The target is tRNA 2-thiouridine synthesizing protein B from Tolumonas: MLHVISSSPFAQTTLQNCLEFMQSDDQLVLVQDAVIATAVDKWSSILGNREVYVLHEDLQARALKAKVGKIITMEGYVDLVVTYGSPLCW

The starting binder is a nanobody (VHH): EVQLVESGGGLVQAGGSLRLSCAASGSISRYNAVGWYRQAPGKQRVVVASIFRDGKISYSNSVKGRFTISRDNAKNTVYLQMNSLKPEDTAVYYCWLLGPSGAFYWGQGTQVTVSS

Structure prediction before any mutation:
């Protein structure tokens, strides 16, 4: 299952709720304001070594650098969705 | 909840052309990307062509130079012009929209069959 988070974890609880809901073979993608979770110590520690995708375009638009996660392009995200099926969007 | 309806598929001989259309029930201009993917029987889905909000257009290597994606925002329609068709292009073709929050929408698909 592909999960997509778009809200900042400082504004909404959706990322925390998603992490508690996810199963071990699920995949996580951070877009829009949620990308901050890869760039700050609190949330990068929570994400740890979990395989998390983060959208390059949204990092760049916010002048953020990811500390964790695998950076993907918008094209890469489209490829994930087409390959793995419709995401559950939080 | 946008609805997408593909049309224009059919049976065509190799070397021929088809033009697919995808009618959306709402505005397509607000989406981060629009495009087409295809799935042949027993095979994985493959992205064929994409238009991103910034105007970038991307094609799979197998269709570059033969297929052209376009859109008409006033008609809420996405097109795929398919030229120089090959039997390997036989598949169901689906149009899709990518929303700002990552939501993905697709239609029912249209069958394209290319005979040798």
């Amino acid at each position: 299952m592909l999960h997509v988070i778009s809200s900042s974890p400082f504004a909404q609880t959706t990322l925390q709720n998603c992490l508690e809901f996810m199963q071990s073979d699920d995949q996580l993608v951070l877009v829009q304001d949620a990308v901050i979770a890869t760039a700050v110590d609190k949330w990068s520690s929570i994400l740890g070594n979990r395989e998390v995708y983060v959208l390059h375009e949204d990092l760049q638009a916010r002048a953020l650098k990811a500390k964790v996660g695998k950076i993907i392009t918008m094209e890469g995200y489209v490829d994930l969705v087409v390959t793995y099926g419709s995401p559950l969007c939080w | 909840e946008v609805q997408l309806v593909e049309s224009g598929g059919g049976l065509v001989q190799a070397g021929g052309s088809l033009r697919l259309s995808c009618a959306a029930s709402g505005s397509i201009s607000r989406y981060n990307a629009v495009g087409w993917y295809r799935q042949a029987p027993g095979k994985q889905r493959v992205v064929v062509a994409s238009i991103f909000r910034d105007g970038k257009i991307s094609y799979s290597n197998s269709v570059k130079g033969r297929f052209t994606i376009s859109r008409d925002n006033a008609k809420n329609t996405v097109y795929l012009q398919m030229n120089s068709l090959k039997p390997e292009d036989t598949a169901v073709y689906y149009c899709w929209l990518l929303g700002p929050s990552g939501a993905f929408y697709w239609g029912q698909g249209t069958q394209v069959t290319v005979s040798s």

The site centres on a helical stretch of the target bearing Met74, Glu75, Tyr77, Val78, Val81 and Val82, bordered by loop residues including Gln32 and Ser86. Numbering runs sequentially along each chain and follows no antibody scheme. All structures and outcomes are computed, and none comes from an experiment. Each design is built on and compared with the reference, the best sequence so far.

## Design 1

The mutations p.Asn32Phe (CDR1) and p.Phe52His (CDR2) replace residues lying against target Met74, with Phe52 also meeting target Glu75. The pair is predicted to strongly disfavor complex formation. No reliable pose emerges, so contacts cannot explain the loss.

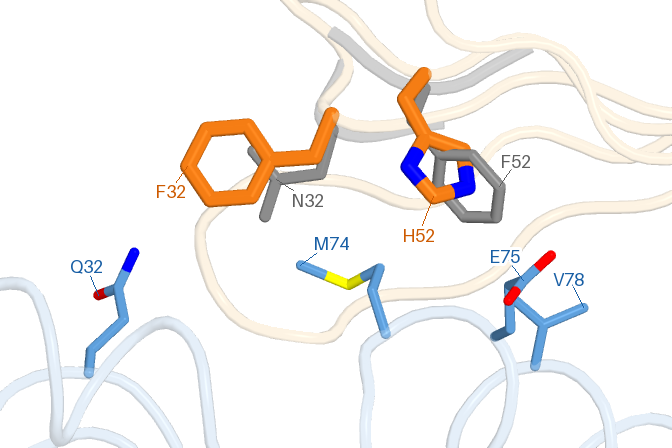
The mutations p.Phe52His and p.Asn32Phe are laid onto the reference pose, with old side chains gray, new ones orange and target Gln32, Met74, Glu75 and Val78 blue. Only one of the repeated predictions is pictured each time, with dashes for its possible hydrogen bonds; a bond that most other predictions lack is treated as absent in the text.

## Design 2

Here p.Asn32His and p.Phe52Trp alter the same neighbors of target Met74, while p.Phe104Leu removes a CDR3 ring resting on target Val81. Under these mutations, predicted affinity goes down. The binder's placement is uncertain, and no single change can be blamed.

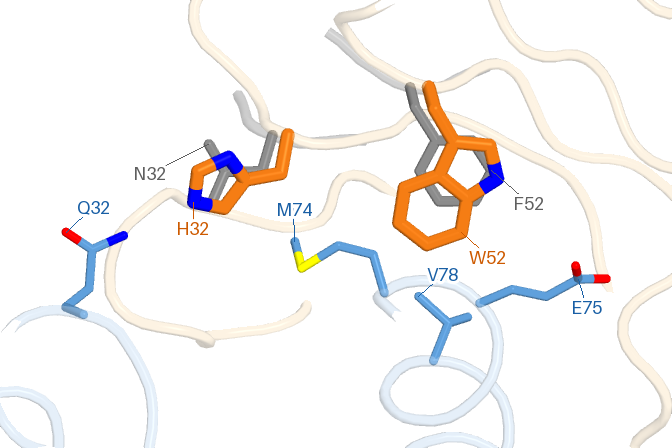
The mutations p.Phe52Trp and p.Asn32His appear with target Gln32, Met74, Glu75 and Val78.

## Design 3

This design combines p.Phe52Val, p.Ala103Tyr and p.Phe104Tyr. The original rings cover target Met74, Glu75 and Val81, while the alanine grazes target Cys89. The combination is a heavy loser for predicted binding. There is no dependable pose, although disturbed packing at the two phenylalanine positions is a plausible cause.

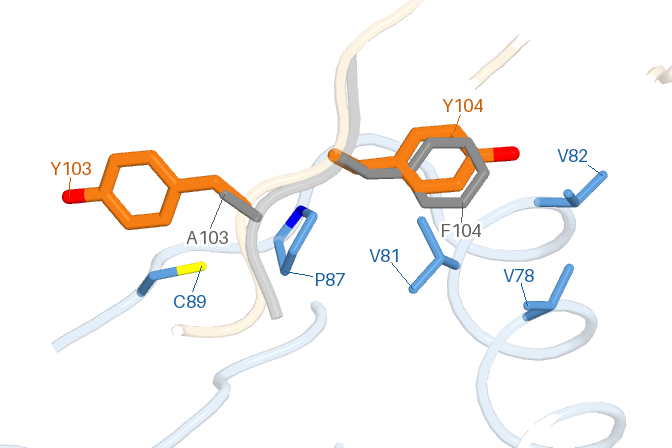
The mutations p.Phe104Tyr and p.Ala103Tyr appear with target Val78, Val81, Val82, Pro87 and Cys89.

## Design 4

In CDR2, p.Lys56Trp replaces a lysine salt-bridged to target Glu75, and in CDR3, p.Phe104Leu again replaces the ring on target Val81. Together they render the binder less potent in modelled binding. The geometry is unresolved, but tryptophan cannot supply the lysine's charge, which may contribute.

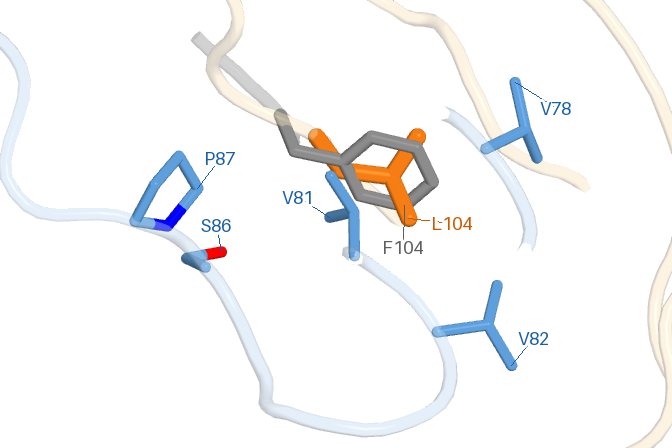
The mutation p.Phe104Leu appears with target Val78, Val81, Val82, Ser86 and Pro87.

## Design 5

The single mutation p.Pro100Arg changes a CDR3 residue that makes a backbone hydrogen bond to target Gln32. Modelled against the target, the variant shows essentially no change in affinity, and the starting binder remains the reference. Arginine keeps the bond, as suits an interaction made through the main chain.

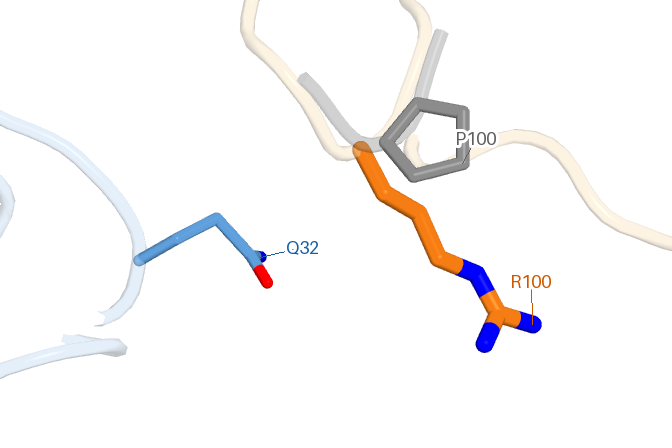
The mutation p.Pro100Arg appears with target Gln32.

## Design 6

In CDR3, p.Gly102Trp replaces a glycine whose backbone hydrogen-bonds to target Tyr77, and p.Ala103Gly trims a residue brushing target Cys89. The pair is predicted to favor complex formation and becomes the reference.

Binder Trp102 keeps the backbone bond and nestles against target Val4, Val31, Gln32, Leu55, Met74 and Tyr77, while Gly103 still brushes target Cys89. Elsewhere, binder Arg53 gains a salt bridge to target Glu57, binder Leu98 leaves target Met74, and binder Pro100 loses its bond to target Gln32. The indole probably fills a largely nonpolar pocket, perhaps helped by the flexible glycine beside it, though neither mutation is tested alone.

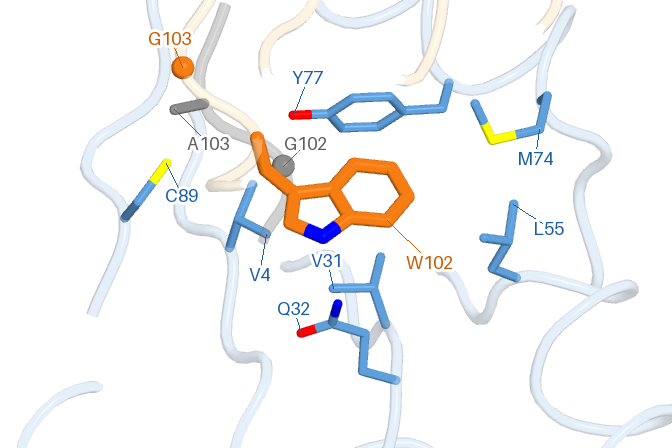
The mutations p.Gly102Trp and p.Ala103Gly appear with target Val4, Val31, Gln32, Leu55, Met74, Tyr77 and Cys89.

## Design 7

The mutations p.Phe52Trp, p.Arg53Asn and p.Trp96Ile respectively alter the packing on target Met74 and Glu75, the salt bridge to target Glu57 and the cover over target Val78. Under this set, predicted affinity falls steeply. No trustworthy pose results, though giving up a charge and a broad aromatic surface together may be costly.

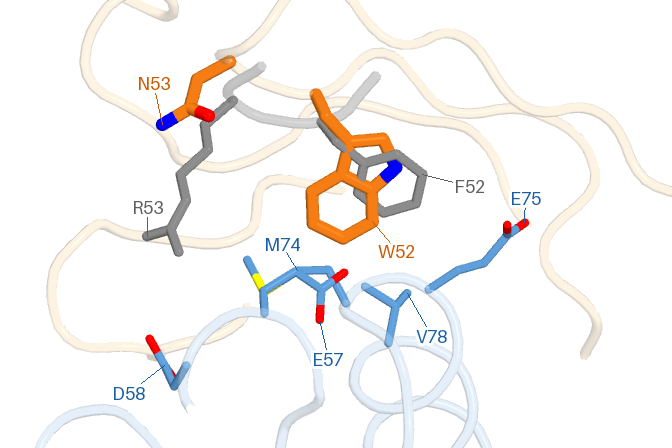
The mutations p.Phe52Trp and p.Arg53Asn appear with target Glu57, Asp58, Met74, Glu75 and Val78.

## Design 8

Here p.Asn32Val and p.Ser101Val replace polar residues that respectively lean on target Met74 and skim target Cys89. The pair counts as a loser for predicted binding. Both valines retain those contacts, but binder Arg53 loses its salt bridge to target Glu57, so the cost may be indirect.

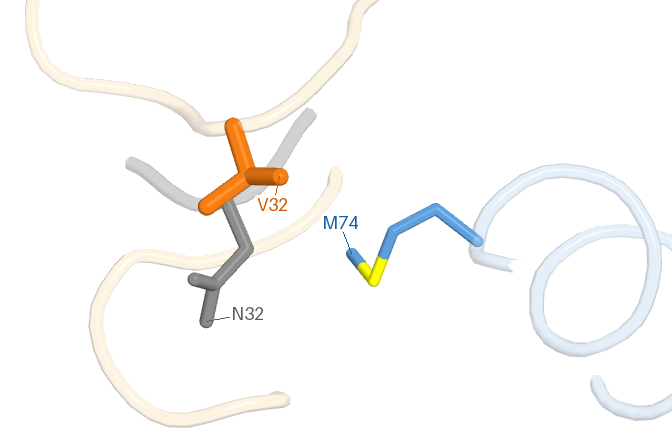
The mutation p.Asn32Val appears with target Met74.

## Design 9

This design carries p.Asn32Glu, p.Pro100Ala and p.Gly103Ala. The asparagine rests on target Met74, and the other two only graze target Gln32 and Cys89. The mutations leave the binder about equally potent in modelled binding and are not retained. Binder Glu32 scarcely reaches target Met74, neither alanine holds a contact, and binder Arg53 loses its salt bridge. New packing of binder Phe104 on target Val78 may compensate.

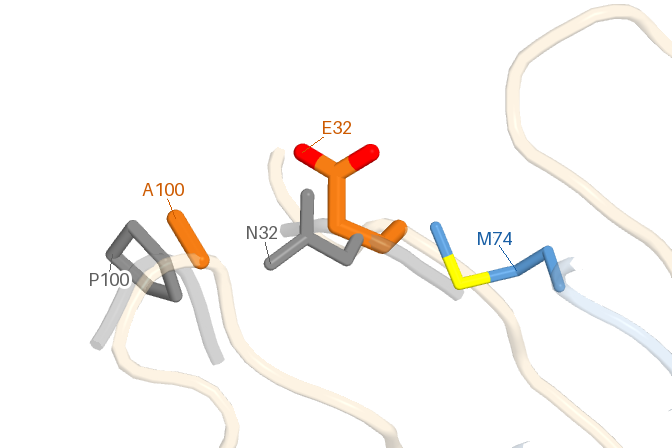
The mutations p.Asn32Glu and p.Pro100Ala appear with target Met74.

## Design 10

In CDR3, p.Gly99Ala changes a residue with no lasting target contact, and p.Pro100Arg changes one that just reaches target Gln32. The variant shows a gain in computed affinity and becomes the reference. Neither new residue engages the target steadily, so contacts do not explain the gain. Replacing glycine and proline may shift the loop's preferred shape.

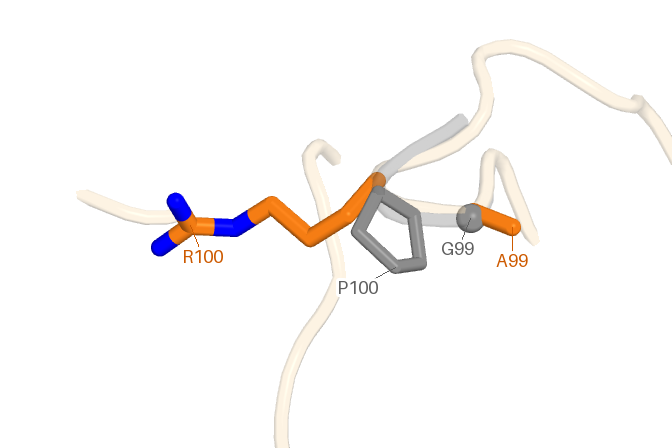
The mutations p.Pro100Arg and p.Gly99Ala appear with no target residue near enough to draw.

## Design 11

The mutation p.Ser58Thr alters a CDR2 hydrogen-bond partner of target Glu75, and p.Leu98Ser shortens a CDR3 side chain lying on target Tyr77. The pair is expected to disfavor complex formation. Binder Thr58 touches the glutamate without bonding, and Ser98 hardly reaches the tyrosine. Binder Phe104 shifts from target Val82 to Val78, and binder Trp106 picks up target Gly85. Either the lost bond or the reduced nonpolar packing could be responsible.

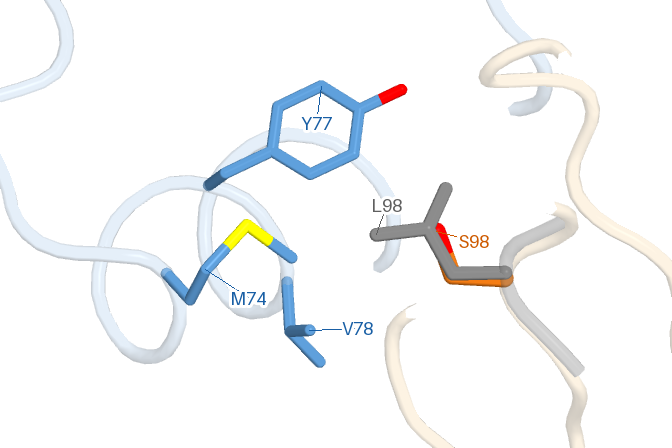
The mutation p.Leu98Ser appears with target Met74, Tyr77 and Val78.

## Design 12

Here p.Ala33Phe enlarges a CDR1 residue grazing target Val78, and p.Phe52Tyr adds a hydroxyl to the ring on target Met74 and Glu75. Under these mutations, predicted affinity goes down. Binder Phe33 meets all three target residues, and Tyr52 adds a hydrogen bond to the glutamate. However, binder Asn32 and Phe104 lose their packing on target Met74 and Val82, respectively, suggesting that the added bulk displaces existing contacts.

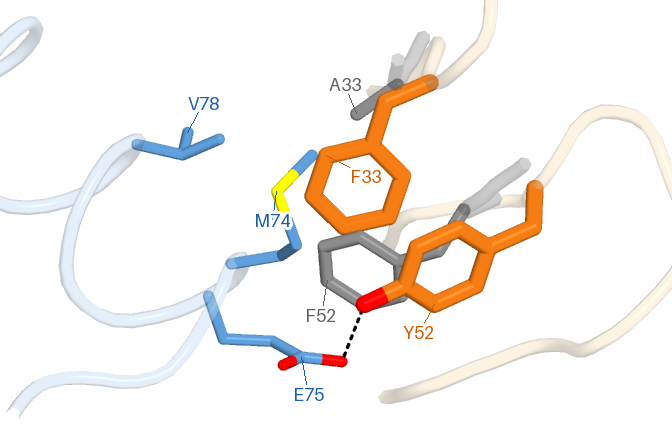
The mutations p.Phe52Tyr and p.Ala33Phe appear with target Met74, Glu75 and Val78.

## Design 13

The mutations p.Asn32Ser, p.Ser58Tyr and p.Ser101Lys replace residues that respectively lie on target Met74, hydrogen-bond to target Glu75 and skim target Cys89. For predicted binding, this set loses by a wide margin. The binder cannot be placed with confidence, leaving the cause open.

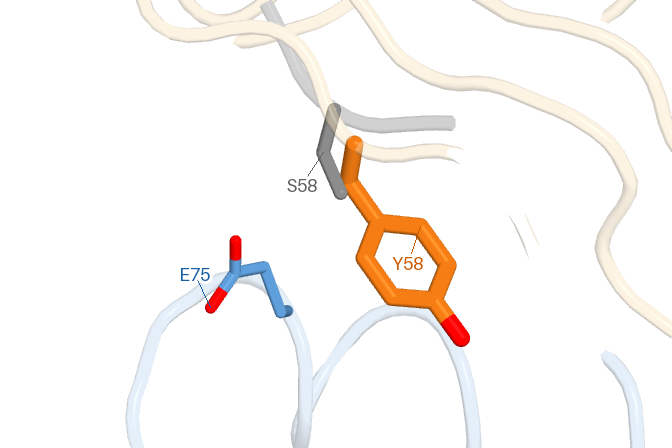
The mutation p.Ser58Tyr appears with target Glu75.

## Design 14

In this design, p.Arg53Phe removes the salt-bridge partner of target Glu57, and p.Leu98Lys puts a charge where leucine meets target Tyr77. They render the binder less potent in modelled binding. Binder Phe53 finds no stable partner, while Lys98 lies along target Met74 and Tyr77. Other packing rearranges, with some gains, but binder Arg45 and Phe104 both release target Val82. The missing salt bridge and a charge beside nonpolar surface are plausible costs.

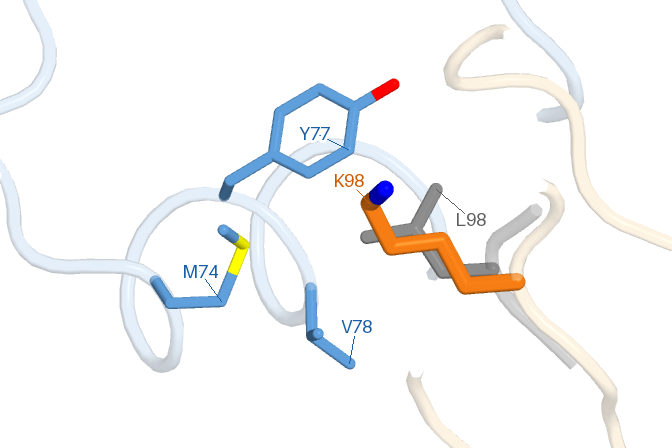
The mutation p.Leu98Lys appears with target Met74, Tyr77 and Val78.

## Design 15

The single mutation p.Asn32Arg replaces the CDR1 asparagine resting on target Met74. Against the target, this variant shows a gain in predicted affinity and becomes the reference. The arginine only brushes target Gln32 and Met74, but binder Trp102 gains a hydrogen bond to that glutamine. The benefit may therefore come through the seating of CDR3.

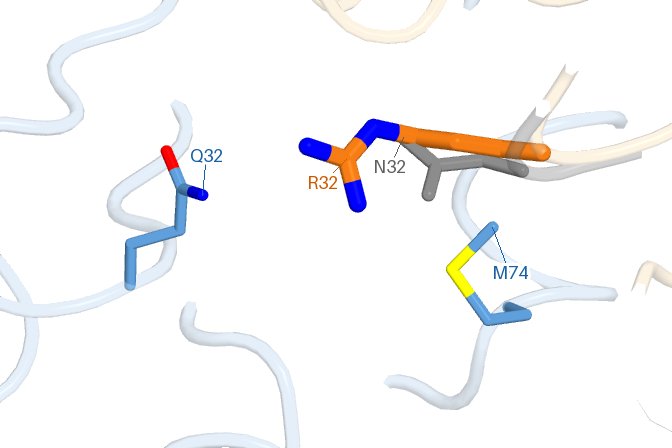
The mutation p.Asn32Arg appears with target Gln32 and Met74.

## Design 16

In CDR2, p.Ser50Asp changes a residue in light contact with target Val78. It is predicted to disfavor complex formation. The aspartate grazes target Glu75 and Val78, and binder Val47 gains contact with target Asp79. A carboxylate near both an acid and a nonpolar side chain probably suffers repulsion and poor solvation.

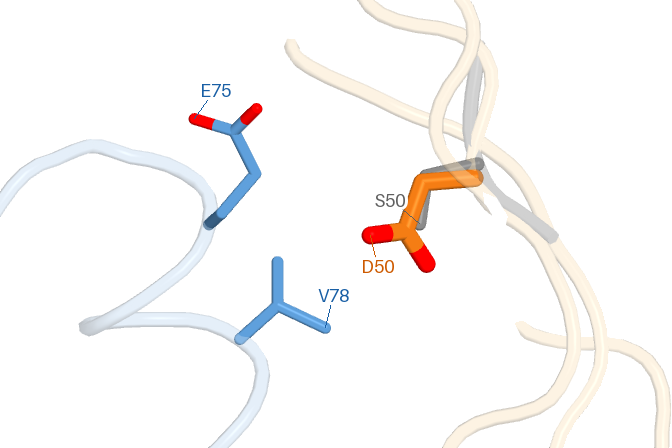
The mutation p.Ser50Asp appears with target Glu75 and Val78.

## Design 17

Here p.Ser101Ile replaces a serine skimming target Cys89, and p.Trp102Phe replaces the pocket-filling indole that hydrogen-bonds to target Gln32. Under this pair, predicted affinity drops sharply. Binder Ile101 remains peripheral, and Phe102 keeps the pocket contacts and backbone bond but lacks the bond to the glutamine. Binder Leu98 and Phe104 gain some packing, while the latter loses a backbone hydrogen bond to target Ser86. A distorted CDR3 could explain the drop, but the two mutations are not separated.

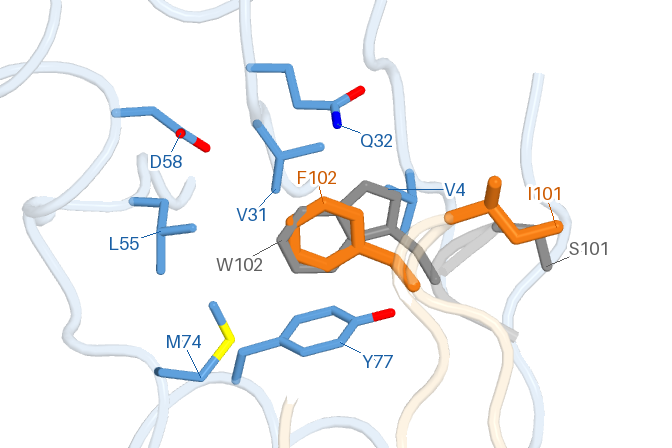
The mutations p.Trp102Phe and p.Ser101Ile appear with target Val4, Val31, Gln32, Leu55, Asp58, Met74 and Tyr77.

## Design 18

This design combines p.Ser58His, p.Leu98Val and p.Trp102Phe. In the reference, the serine now only grazes target Glu75, the leucine lies on target Tyr77, and the tryptophan occupies the pocket. The combination is a winner for predicted binding and becomes the reference.

Binder His58 both presses against and hydrogen-bonds to target Glu75, and binder Val98 stays on target Tyr77. Binder Phe102 keeps its backbone bond and its packing on target Val31, Gln32, Leu55 and Tyr77, giving up Val4, Met74 and the Gln32 hydrogen bond. Histidine's longer reach may outweigh these losses, although no mutation can be credited alone.

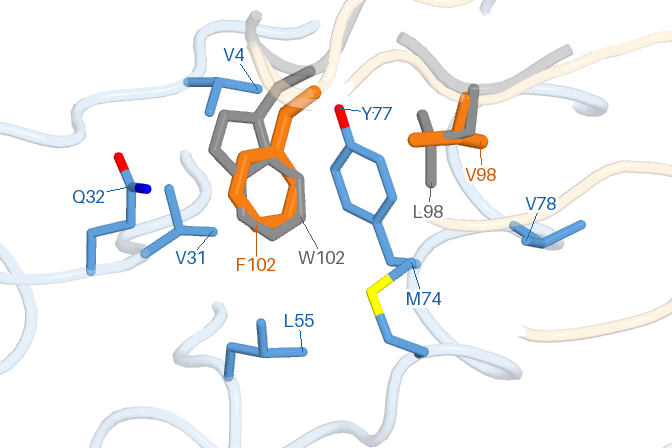
The mutations p.Trp102Phe and p.Leu98Val appear with target Val4, Val31, Gln32, Leu55, Met74, Tyr77 and Val78.

## Final sequence and interface

The best design overall is design 18: EVQLVESGGGLVQAGGSLRLSCAASGSISRYRAVGWYRQAPGKQRVVVASIFRDGKIHYSNSVKGRFTISRDNAKNTVYLQMNSLKPEDTAVYYCWLVARSFGFYWGQGTQVTVSS

It carries p.Asn32Arg, p.Ser58His, p.Leu98Val, p.Gly99Ala, p.Pro100Arg, p.Gly102Phe and p.Ala103Gly. Its predicted binding is far better than that of the starting nanobody, and its interface is modelled with confidence.

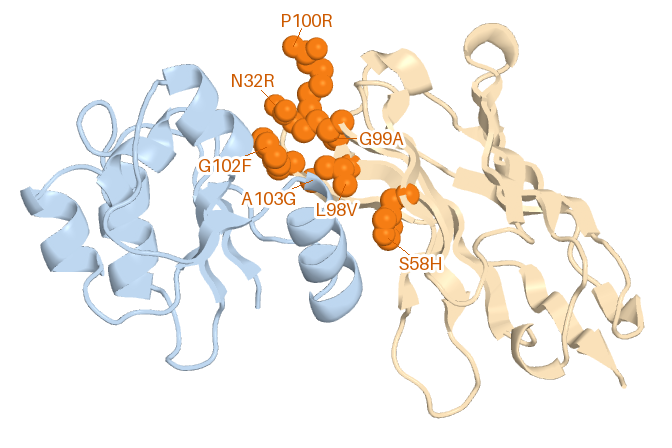
The final complex shows the target in pale blue and the binder in pale orange, with side chains that differ from the start as orange spheres.

The predictions favor a mostly nonpolar binding face with hydrogen bonds at its edges. Binder position 102 suits an aromatic ring, tryptophan or phenylalanine, in the pocket beside target Val31, Leu55 and Tyr77, and position 98 suits leucine or valine against that tyrosine. Binder Phe52 covers target Met74 and Glu75, while binder Trp96 and Phe104, with framework Tyr37, Arg45 and Val47, cover the target's Val78, Val81 and Val82 patch. Binder Trp106 rests on target Ser86. The favored polar features are a partner for target Glu75 at binder position 58, arginine at binder position 32, and CDR3 backbone bonds to target Tyr77 and Ser86.

The predictions disfavor aspartate at binder position 50. They also argue against bulk at binder position 33, polar residues at 98, and replacing binder Phe52, Arg53, Lys56, Trp96, Ser101 or Phe104, although each of these cautions rests on designs with several mutations.